The target is the Mor transcription activator domain-containing protein from Rhodovulum sp. P5.

Target sequence: MGEDACARLIEVAGGQRICIPKRVGGRLHNALGPDILTVLVERFGGMEIDIPSRAGWRRKRNAARLRHDALNSDMSANAIAARHGVTAAYVHKLRGKARKAKASSKPAPKPAPKPARTT

Starting minibinder: SRMPRLLLKMFEKLASKAYEYDEDELYSIMKKFMKDNGIFFSESFTKALFIIFISIIDAYPEEIEKMLAQ

Modelled complex:
């Protein structure tokens, strides 16, 4: 019964944000059982997670892998870009964001209007 | 009891390997850990738990790194 409820939770909650409770109980307890929920409450109580849809699961994993490589590997931006099917400019952007995460208080500059051109 | 500690060890094993292996390999690692430690969940529950664990790992990389550094 609890195992079916857990699979049903993933199907129903896909694409939704859930909050890990600070105390054992509630819907997650009914779906996951006390042993798993004890671990989640103790380590991650009060945190929110986004349950991926089936369609979005692979995309979220791929984004996390890319971010991990960009921040933690010694690969070149070109090599990371080739591995993940993105541009090297995007890899540089991820690395630049990590350097700026400490204190970014400036508003983004307004983009300049693009001149109209016709061929 | 012993089960929560085993489940935490399973989570940590997945977290430590989350970016070295593809999803099918990670799932196989989880199932091997379960078999080696006498953990018997249904396939549907195991899949759901896998998704939940990986979602946490991907969402909170700094907290996971702190956990693994201990």
């Amino acid at each position: 019964m609890g195992e079916d409820a857990c699979a049903r939770l993933i199907e129903v909650a896909g694409g939704q944000r859930i909050c890990i409770p600070k105390r054992v109980g509630g819907r997650l307890h009914n779906a996951l059982g006390p042993d798993i929920l004890t671990v989640l409450v103790e380590r991650f109580g009060g945190m929110e997670i986004d349950i991926p849809s089936r369609a979005g699961w692979r995309r979220k994993r791929n984004a996390a892998r890319l971010r991990h490589d960009a921040l933690n590997s010694d690969m070149s931006a070109n090599a990371i870009a080739a591995r993940h099917g993105v541009t090297a400019a995007y890899v540089h952007k991820l690395r630049g964001k990590a350097r700026k995460a400490k204190a970014s208080s400036k508003p983004a500059p307004k983009p300049a209007p693009k001149p109209a051109r016709t061929t | 009891s012993r089960m929560p500690r085993l489940l935490l060890k399973m989570f940590e094993k997945l977290a430590s390997k989350a970016y070295e292996y593809d999803e099918d390999e990670l799932y196989s690692i989880m199932k091997k850990f379960m078999k080696d430690n006498g953990i018997f969940f249904s396939e549907s529950f195991t899949k759901a738990l896998f998704i939940i664990f990986i979602s946490i790992i991907d969402a909170y990389p700094e907290e996971i790194e702190k956990m693994l550094a201990q």

All structures and binding changes here are a computer model's predictions, not measurements.

The first variant combined A18→I and A48→K. The binder's A18, in a loop, hydrogen-bonded through its backbone to target R61, and A48, in helix 3, rested against target C6. The pair made a poorer predicted binder than the starting design, which remained the baseline. I18 kept the bond and added contact with R61, while K48 lay against target V12. A long, charged lysine may suit that nonpolar patch badly, though either change could have been responsible.

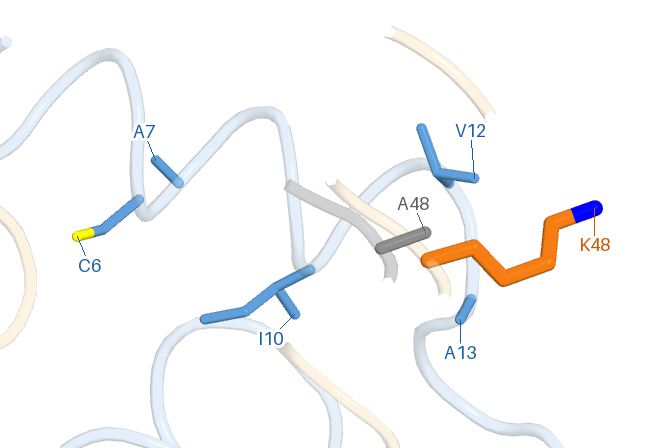
A48→K near target C6, I10 and V12, with the old side chain gray, the new one orange and target residues blue. Dashes in these pictures mark polar contacts in a single prediction; some don't hold up in repeat predictions, and the text doesn't count them.

Next came F45→L and I56→Y, both in helix 3. F45 had touched target E3, C6, L32 and I36, and I56 had met target F44 and I49. Predicted binding was weaker. L45 no longer reached E3, while Y56 extended to target I20. The smaller leucine may have underfilled its site, or the tyrosine crowded its own.

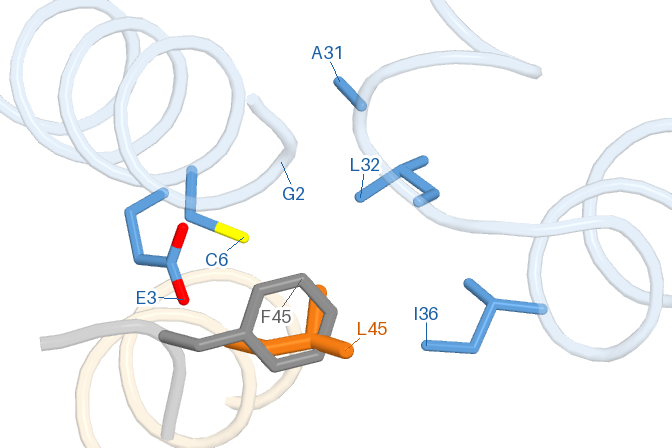
F45→L among target E3, C6, L32 and I36.

A18→V was then tested alone, at the residue whose backbone bonded to target R61. Predicted binding was essentially unchanged, and the baseline stayed. Valine kept the bond, which needs no particular side chain, although binder E23 lost its salt bridge to R61.

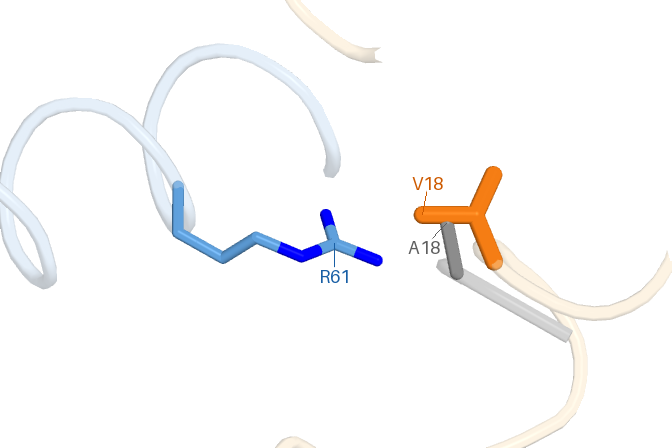
A18→V beside target R61.

L49→Q replaced a helix 3 leucine that sat against target I36. This variant was predicted to bind much more weakly. Glutamine touched target L32 and hydrogen-bonded to the backbone of target A31, but the binder shifted, and its L7 also lost I36. One new hydrogen bond apparently could not pay for putting a polar group into a hydrophobic contact.

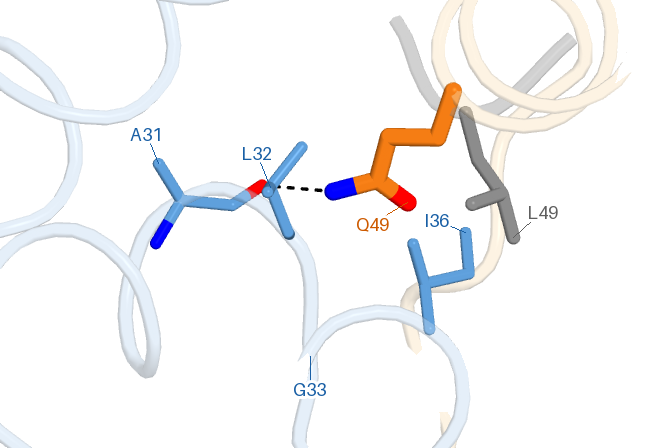
L49→Q with target A31, L32 and I36.

A18→R was paired with F53→W, altering the backbone partner of target R61 and a helix 3 ring that only grazed target L40. The result was a poorer predicted binder. The binder repositioned, R18 had no stable contact, and its neighbor Y19 lost target R65 and H68. W53 still only grazed L40. An arginine could be repelled by this arginine-rich stretch of the target, but the tryptophan's bulk may also have mattered.

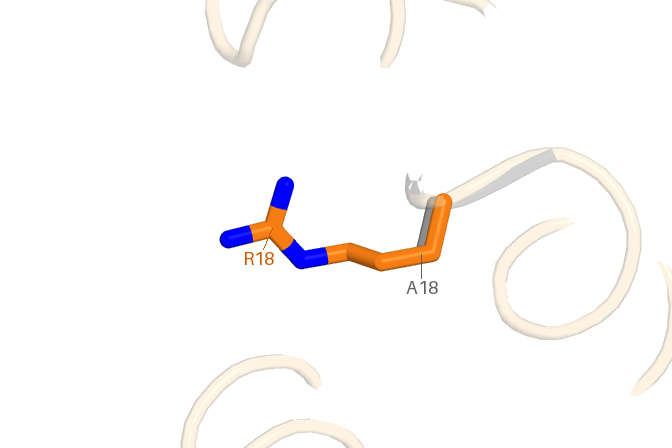
A18→R, with the old binder superimposed on the new pose and no target residue near enough to draw.

The next variant carried E12→I, Y19→W, A48→Q and I56→L. E12 had brushed target R43, Y19 had lain along target R61, A64, R65 and H68, A48 had met target C6, and I56 target F44 and I49. Predicted binding came out about level, so none was kept. I12 made no lasting contact, W19 held all its partners but R61, Q48 moved to target A7 and I10, and L56 kept the isoleucine's contacts. Preserving an aromatic at 19 and an aliphatic at 56 probably limited the disturbance, though gains and losses may have cancelled.

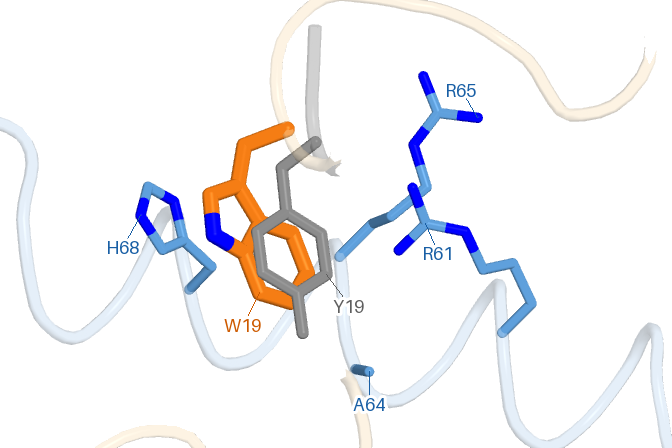
Y19→W beside target R61, A64, R65 and H68.

A48→G and Y60→W followed. A48 had touched target C6, while the loop residue Y60 contacted target M47 and E48 and hydrogen-bonded to the E48 backbone. The variant was predicted to bind about as tightly as the baseline and was set aside. Glycine only skimmed target C6 and I10, and tryptophan kept both partners without the hydrogen bond. The larger ring seemed to offer little.

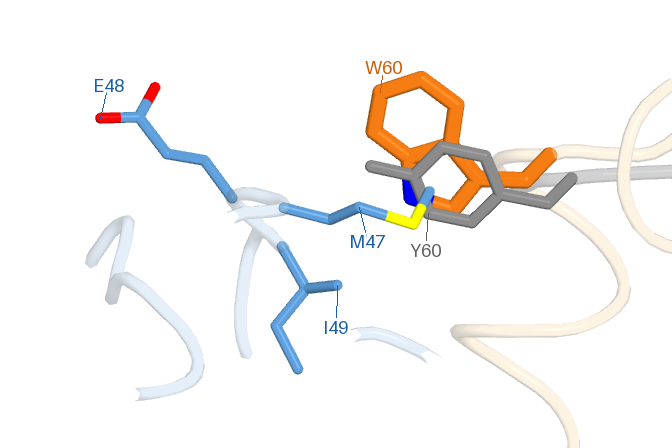
Y60→W next to target M47, E48 and I49.

A18→V returned with L49→D, at the positions that met target R61 and I36, respectively. This was a far poorer predicted binder, and the model could not place it reliably. Since A18→V had been neutral alone, aspartate was the likely cause. Burying a charge is costly, and glutamine had already fared badly there.

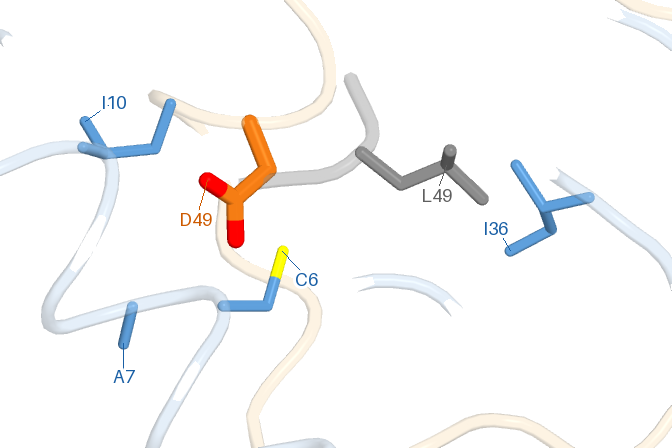
L49→D near target I10 and I36, with the variant superimposed on the earlier design's pose.

S44→H and D58→F changed opposite ends of helix 3. S44 had lightly touched target E3 and A7, while D58 contacted target A64 and formed a salt bridge with target R61. Predicted binding fell sharply, and no trustworthy binding position emerged. Phenylalanine cannot form that salt bridge, which is a plausible explanation, but the histidine was not tested separately.

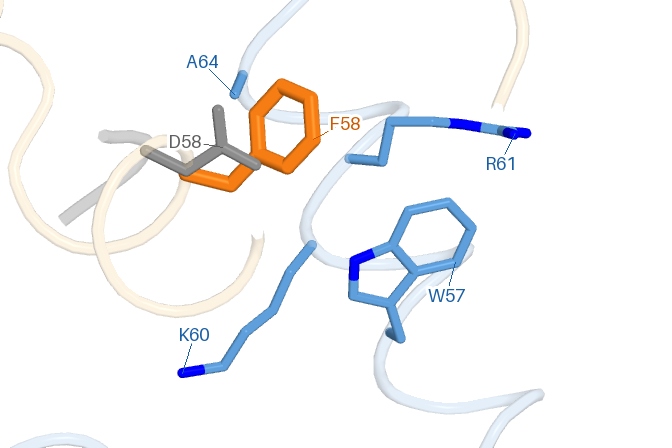
D58→F near target W57, R61 and A64.

A48→G came back with Y60→H, again replacing the alanine on target C6 and the tyrosine on target M47 and E48. This variant was predicted to bind more tightly and became the baseline. H60 kept M47 and the bond to the E48 backbone, while binder I56 gained target I20 and binder A59 gained target I49. The earlier G48 variant differed only in having tryptophan at 60, so histidine was the more favorable of the two, perhaps because a compact polar ring fits the edge of the target's strand. Glycine's own contribution remained unknown.

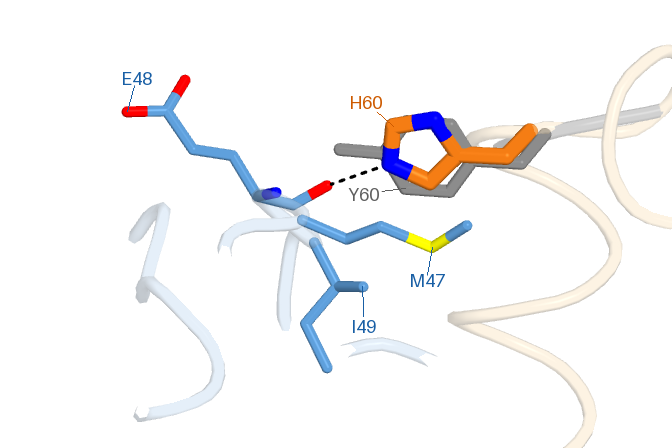
Y60→H next to target M47, E48 and I49.

On that background, A18→Y again altered the residue bonded through its backbone to target R61. It gave a poorer predicted binder. The bond disappeared, tyrosine hardly reached R61, and binder Y19 lost its contact with target R65. A bulky side chain probably disturbed the loop's fit in a way valine had not.

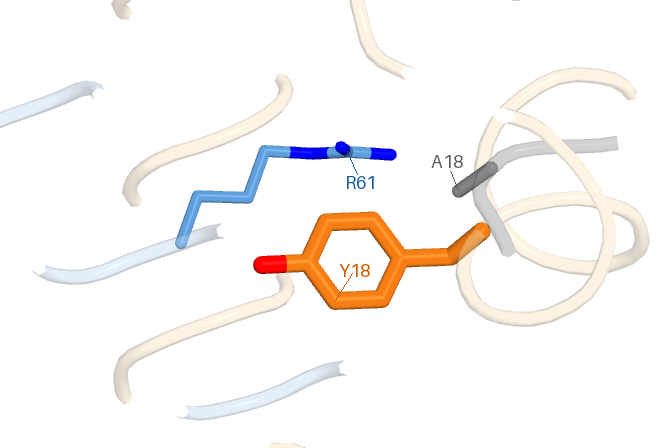
A18→Y beside target R61.

P4→I, L8→E, A18→N and S44→L were tried together. In helix 1, P4 had touched target D35 and T38, and L8 target V39 and R43. A18 had bonded to target R61, and S44 had met target D4. The combination was predicted to bind far more weakly. I4 and E8 kept their partners, but E8 sat near the like-charged target E42. N18 bonded to target R61 and R65, L44 moved to target A7, and binder E23 lost its salt bridge to R65. Repulsion and the lost bridge may have contributed, but no single change could be blamed.

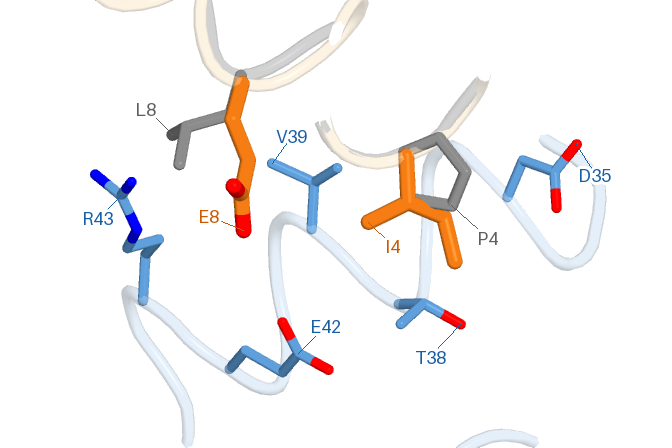
P4→I and L8→E along target D35, T38, V39, E42 and R43.

A59→S changed a helix 3 alanine lying against target I49. The variant was a better predicted binder and took over as the baseline. Serine retained I49 and added a hydrogen bond to the backbone of target D50. Its hydroxyl likely satisfied an exposed backbone group while adding very little bulk.

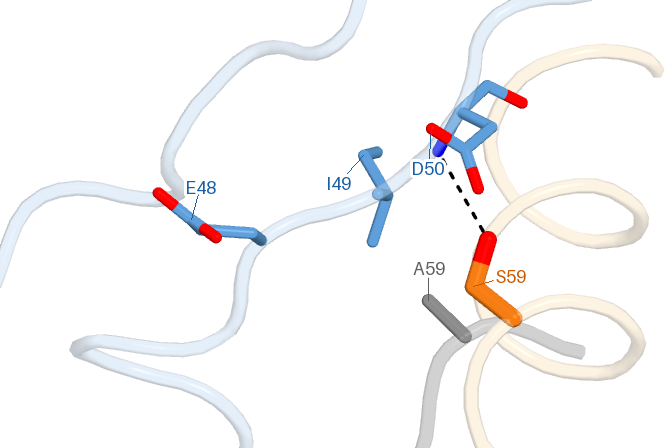
A59→S beside target E48, I49 and D50.

Then came P4→A, F45→K, I51→Q and S59→Q. P4 had been grazing target D35 and V39, F45 touched target C6, L32 and I36, I51 met target I10, P52 and W57, and S59 engaged target I49 and D50. Together they weakened predicted binding. A4 stayed peripheral and Q59 kept the D50 bond. K45 bonded to the L32 backbone but lost C6, and Q51 retained only W57. Giving up hydrophobic coverage at 45 and 51 probably accounted for some of the decline.

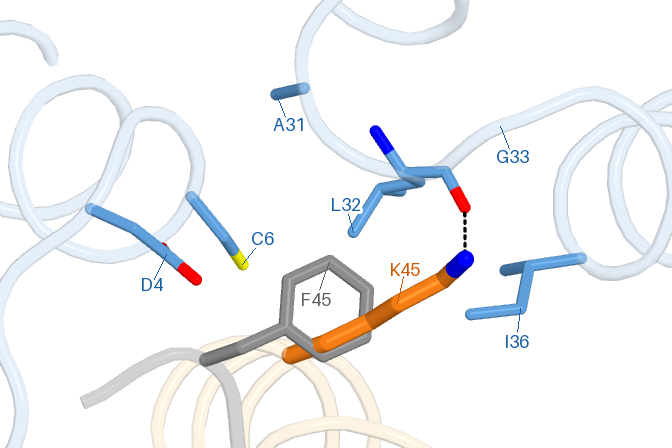
F45→K among target C6, L32 and I36.

Another variant brought together L8→M, Y21→W, F45→L and F53→M. L8 had contacted target V39 and R43, Y21 had a backbone bond to target R65, F45 covered target C6, L32 and I36, and F53 brushed target L40. Predicted binding was much weaker. M8 added target F44, and W21 traded its bond for contact with target W57 and R61. L45 lost C6, and M53 had no consistent partner. Every variant replacing F45 had done worse, suggesting that its broad ring mattered, although it was never changed alone.

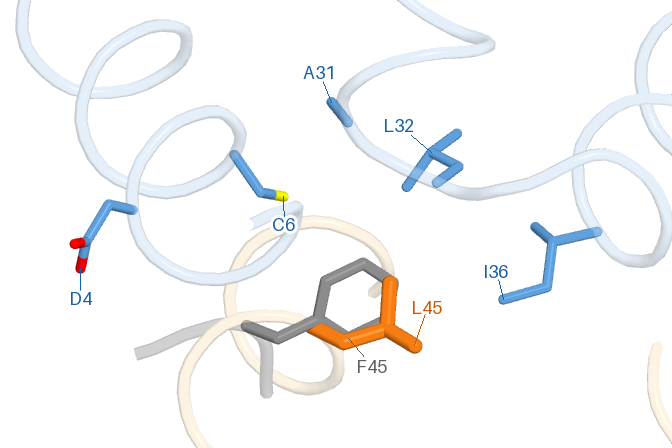
F45→L near target C6, L32 and I36.

P4→A by itself replaced the proline that lightly touched target D35 and V39. It was predicted to bind more weakly. Alanine only grazed V39, a difference too small to explain the result. Proline may have helped shape the start of helix 1.

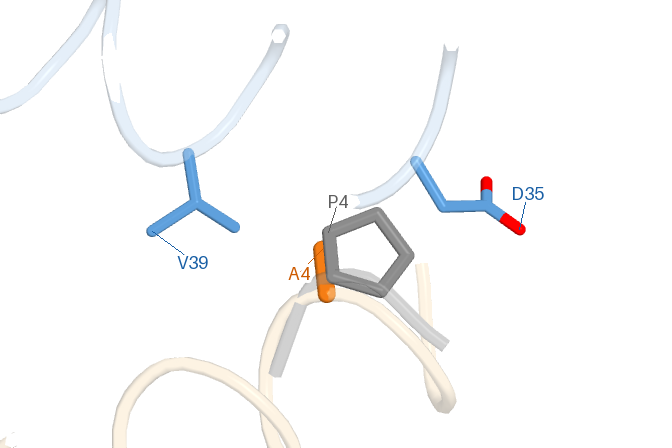
P4→A near target D35 and V39.

P4→A was then combined with I52→L. P4 had skimmed target D35 and V39, and I52, in helix 3, had rested on target I10 and L32. This too was a poorer predicted binder. A4 remained marginal, and L52 kept L32 but lost I10. Because P4→A was unfavorable alone, the result said little about leucine.

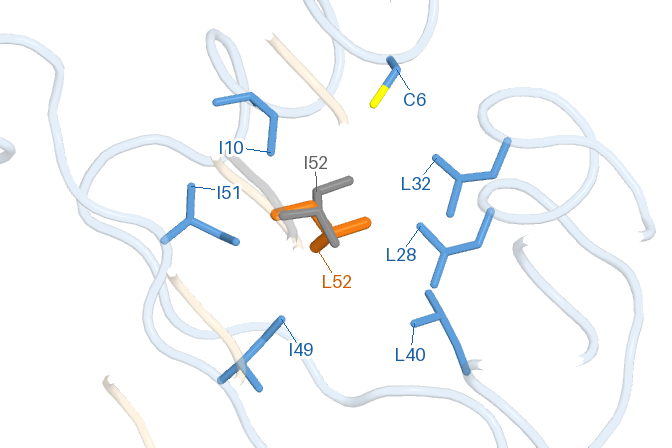
I52→L among target I10, L32 and L40.

L8→E, Y21→F, I52→L and I56→V were also combined. L8 had touched target V39 and R43, Y21 had bonded through its backbone to target R65, I52 had met target I10 and L32, and I56 target I20, F44 and I49. Tighter predicted binding made this the new baseline. E8 kept V39, F21 only brushed R65, L52 held both I10 and L32, and V56 kept F44 and I49. Elsewhere, binder S42 and F45 gained hydrogen bonds to the backbone of target E3. Subtle repacking may have seated helix 3 better, but no change was isolated. Both E8 and L52 had appeared in weaker variants, so their effects may depend on the changes around them.

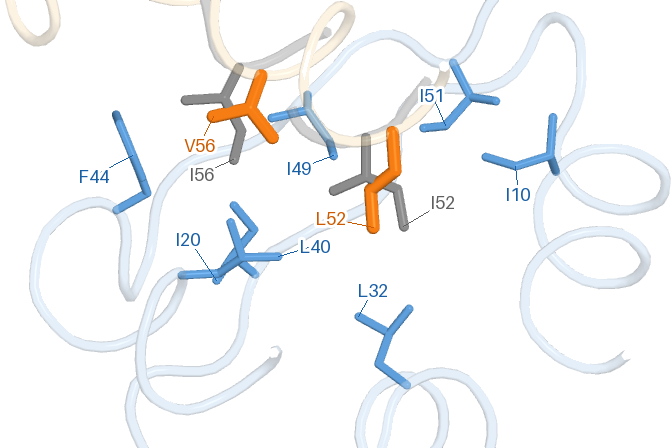
I52→L and I56→V against target I10, L32, F44 and I49.

That last variant was the best overall and a far better predicted binder than the start, with a confidently modelled interface. It carried L8→E, Y21→F, A48→G, I52→L, I56→V, A59→S and Y60→H.

Final minibinder: SRMPRLLEKMFEKLASKAYEFDEDELYSIMKKFMKDNGIFFSESFTKGLFILFISVIDSHPEEIEKMLAQ

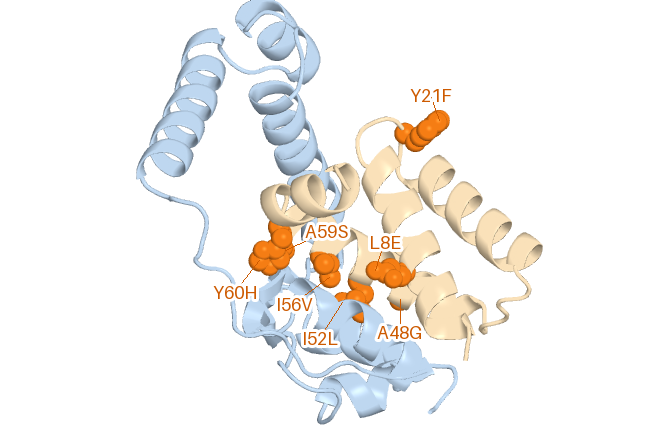
The final complex, with the target pale blue, the binder pale orange and side chains that differ from the start as orange spheres.

For this target, the predictions favor a hydrophobic face on binder helix 3: phenylalanine at 45 and leucine at 49 against target I36 and its surroundings, and aliphatic residues at 51, 52 and 56 against target I10, L32, F44, I49 and P52. Beside that face they favor compact polar residues, serine at 59 and histidine at 60, bonding to the backbone of target D50 and E48. The best design also kept binder E23 and D58 paired with target R61, and an aromatic at 19 along target R65 and H68, though none was tested alone. The predictions argue against polar or charged residues at 49, bulky ones at 18, and replacing the proline at 4. Extra hydrogen bonds did not rescue variants that gave up hydrophobic contacts.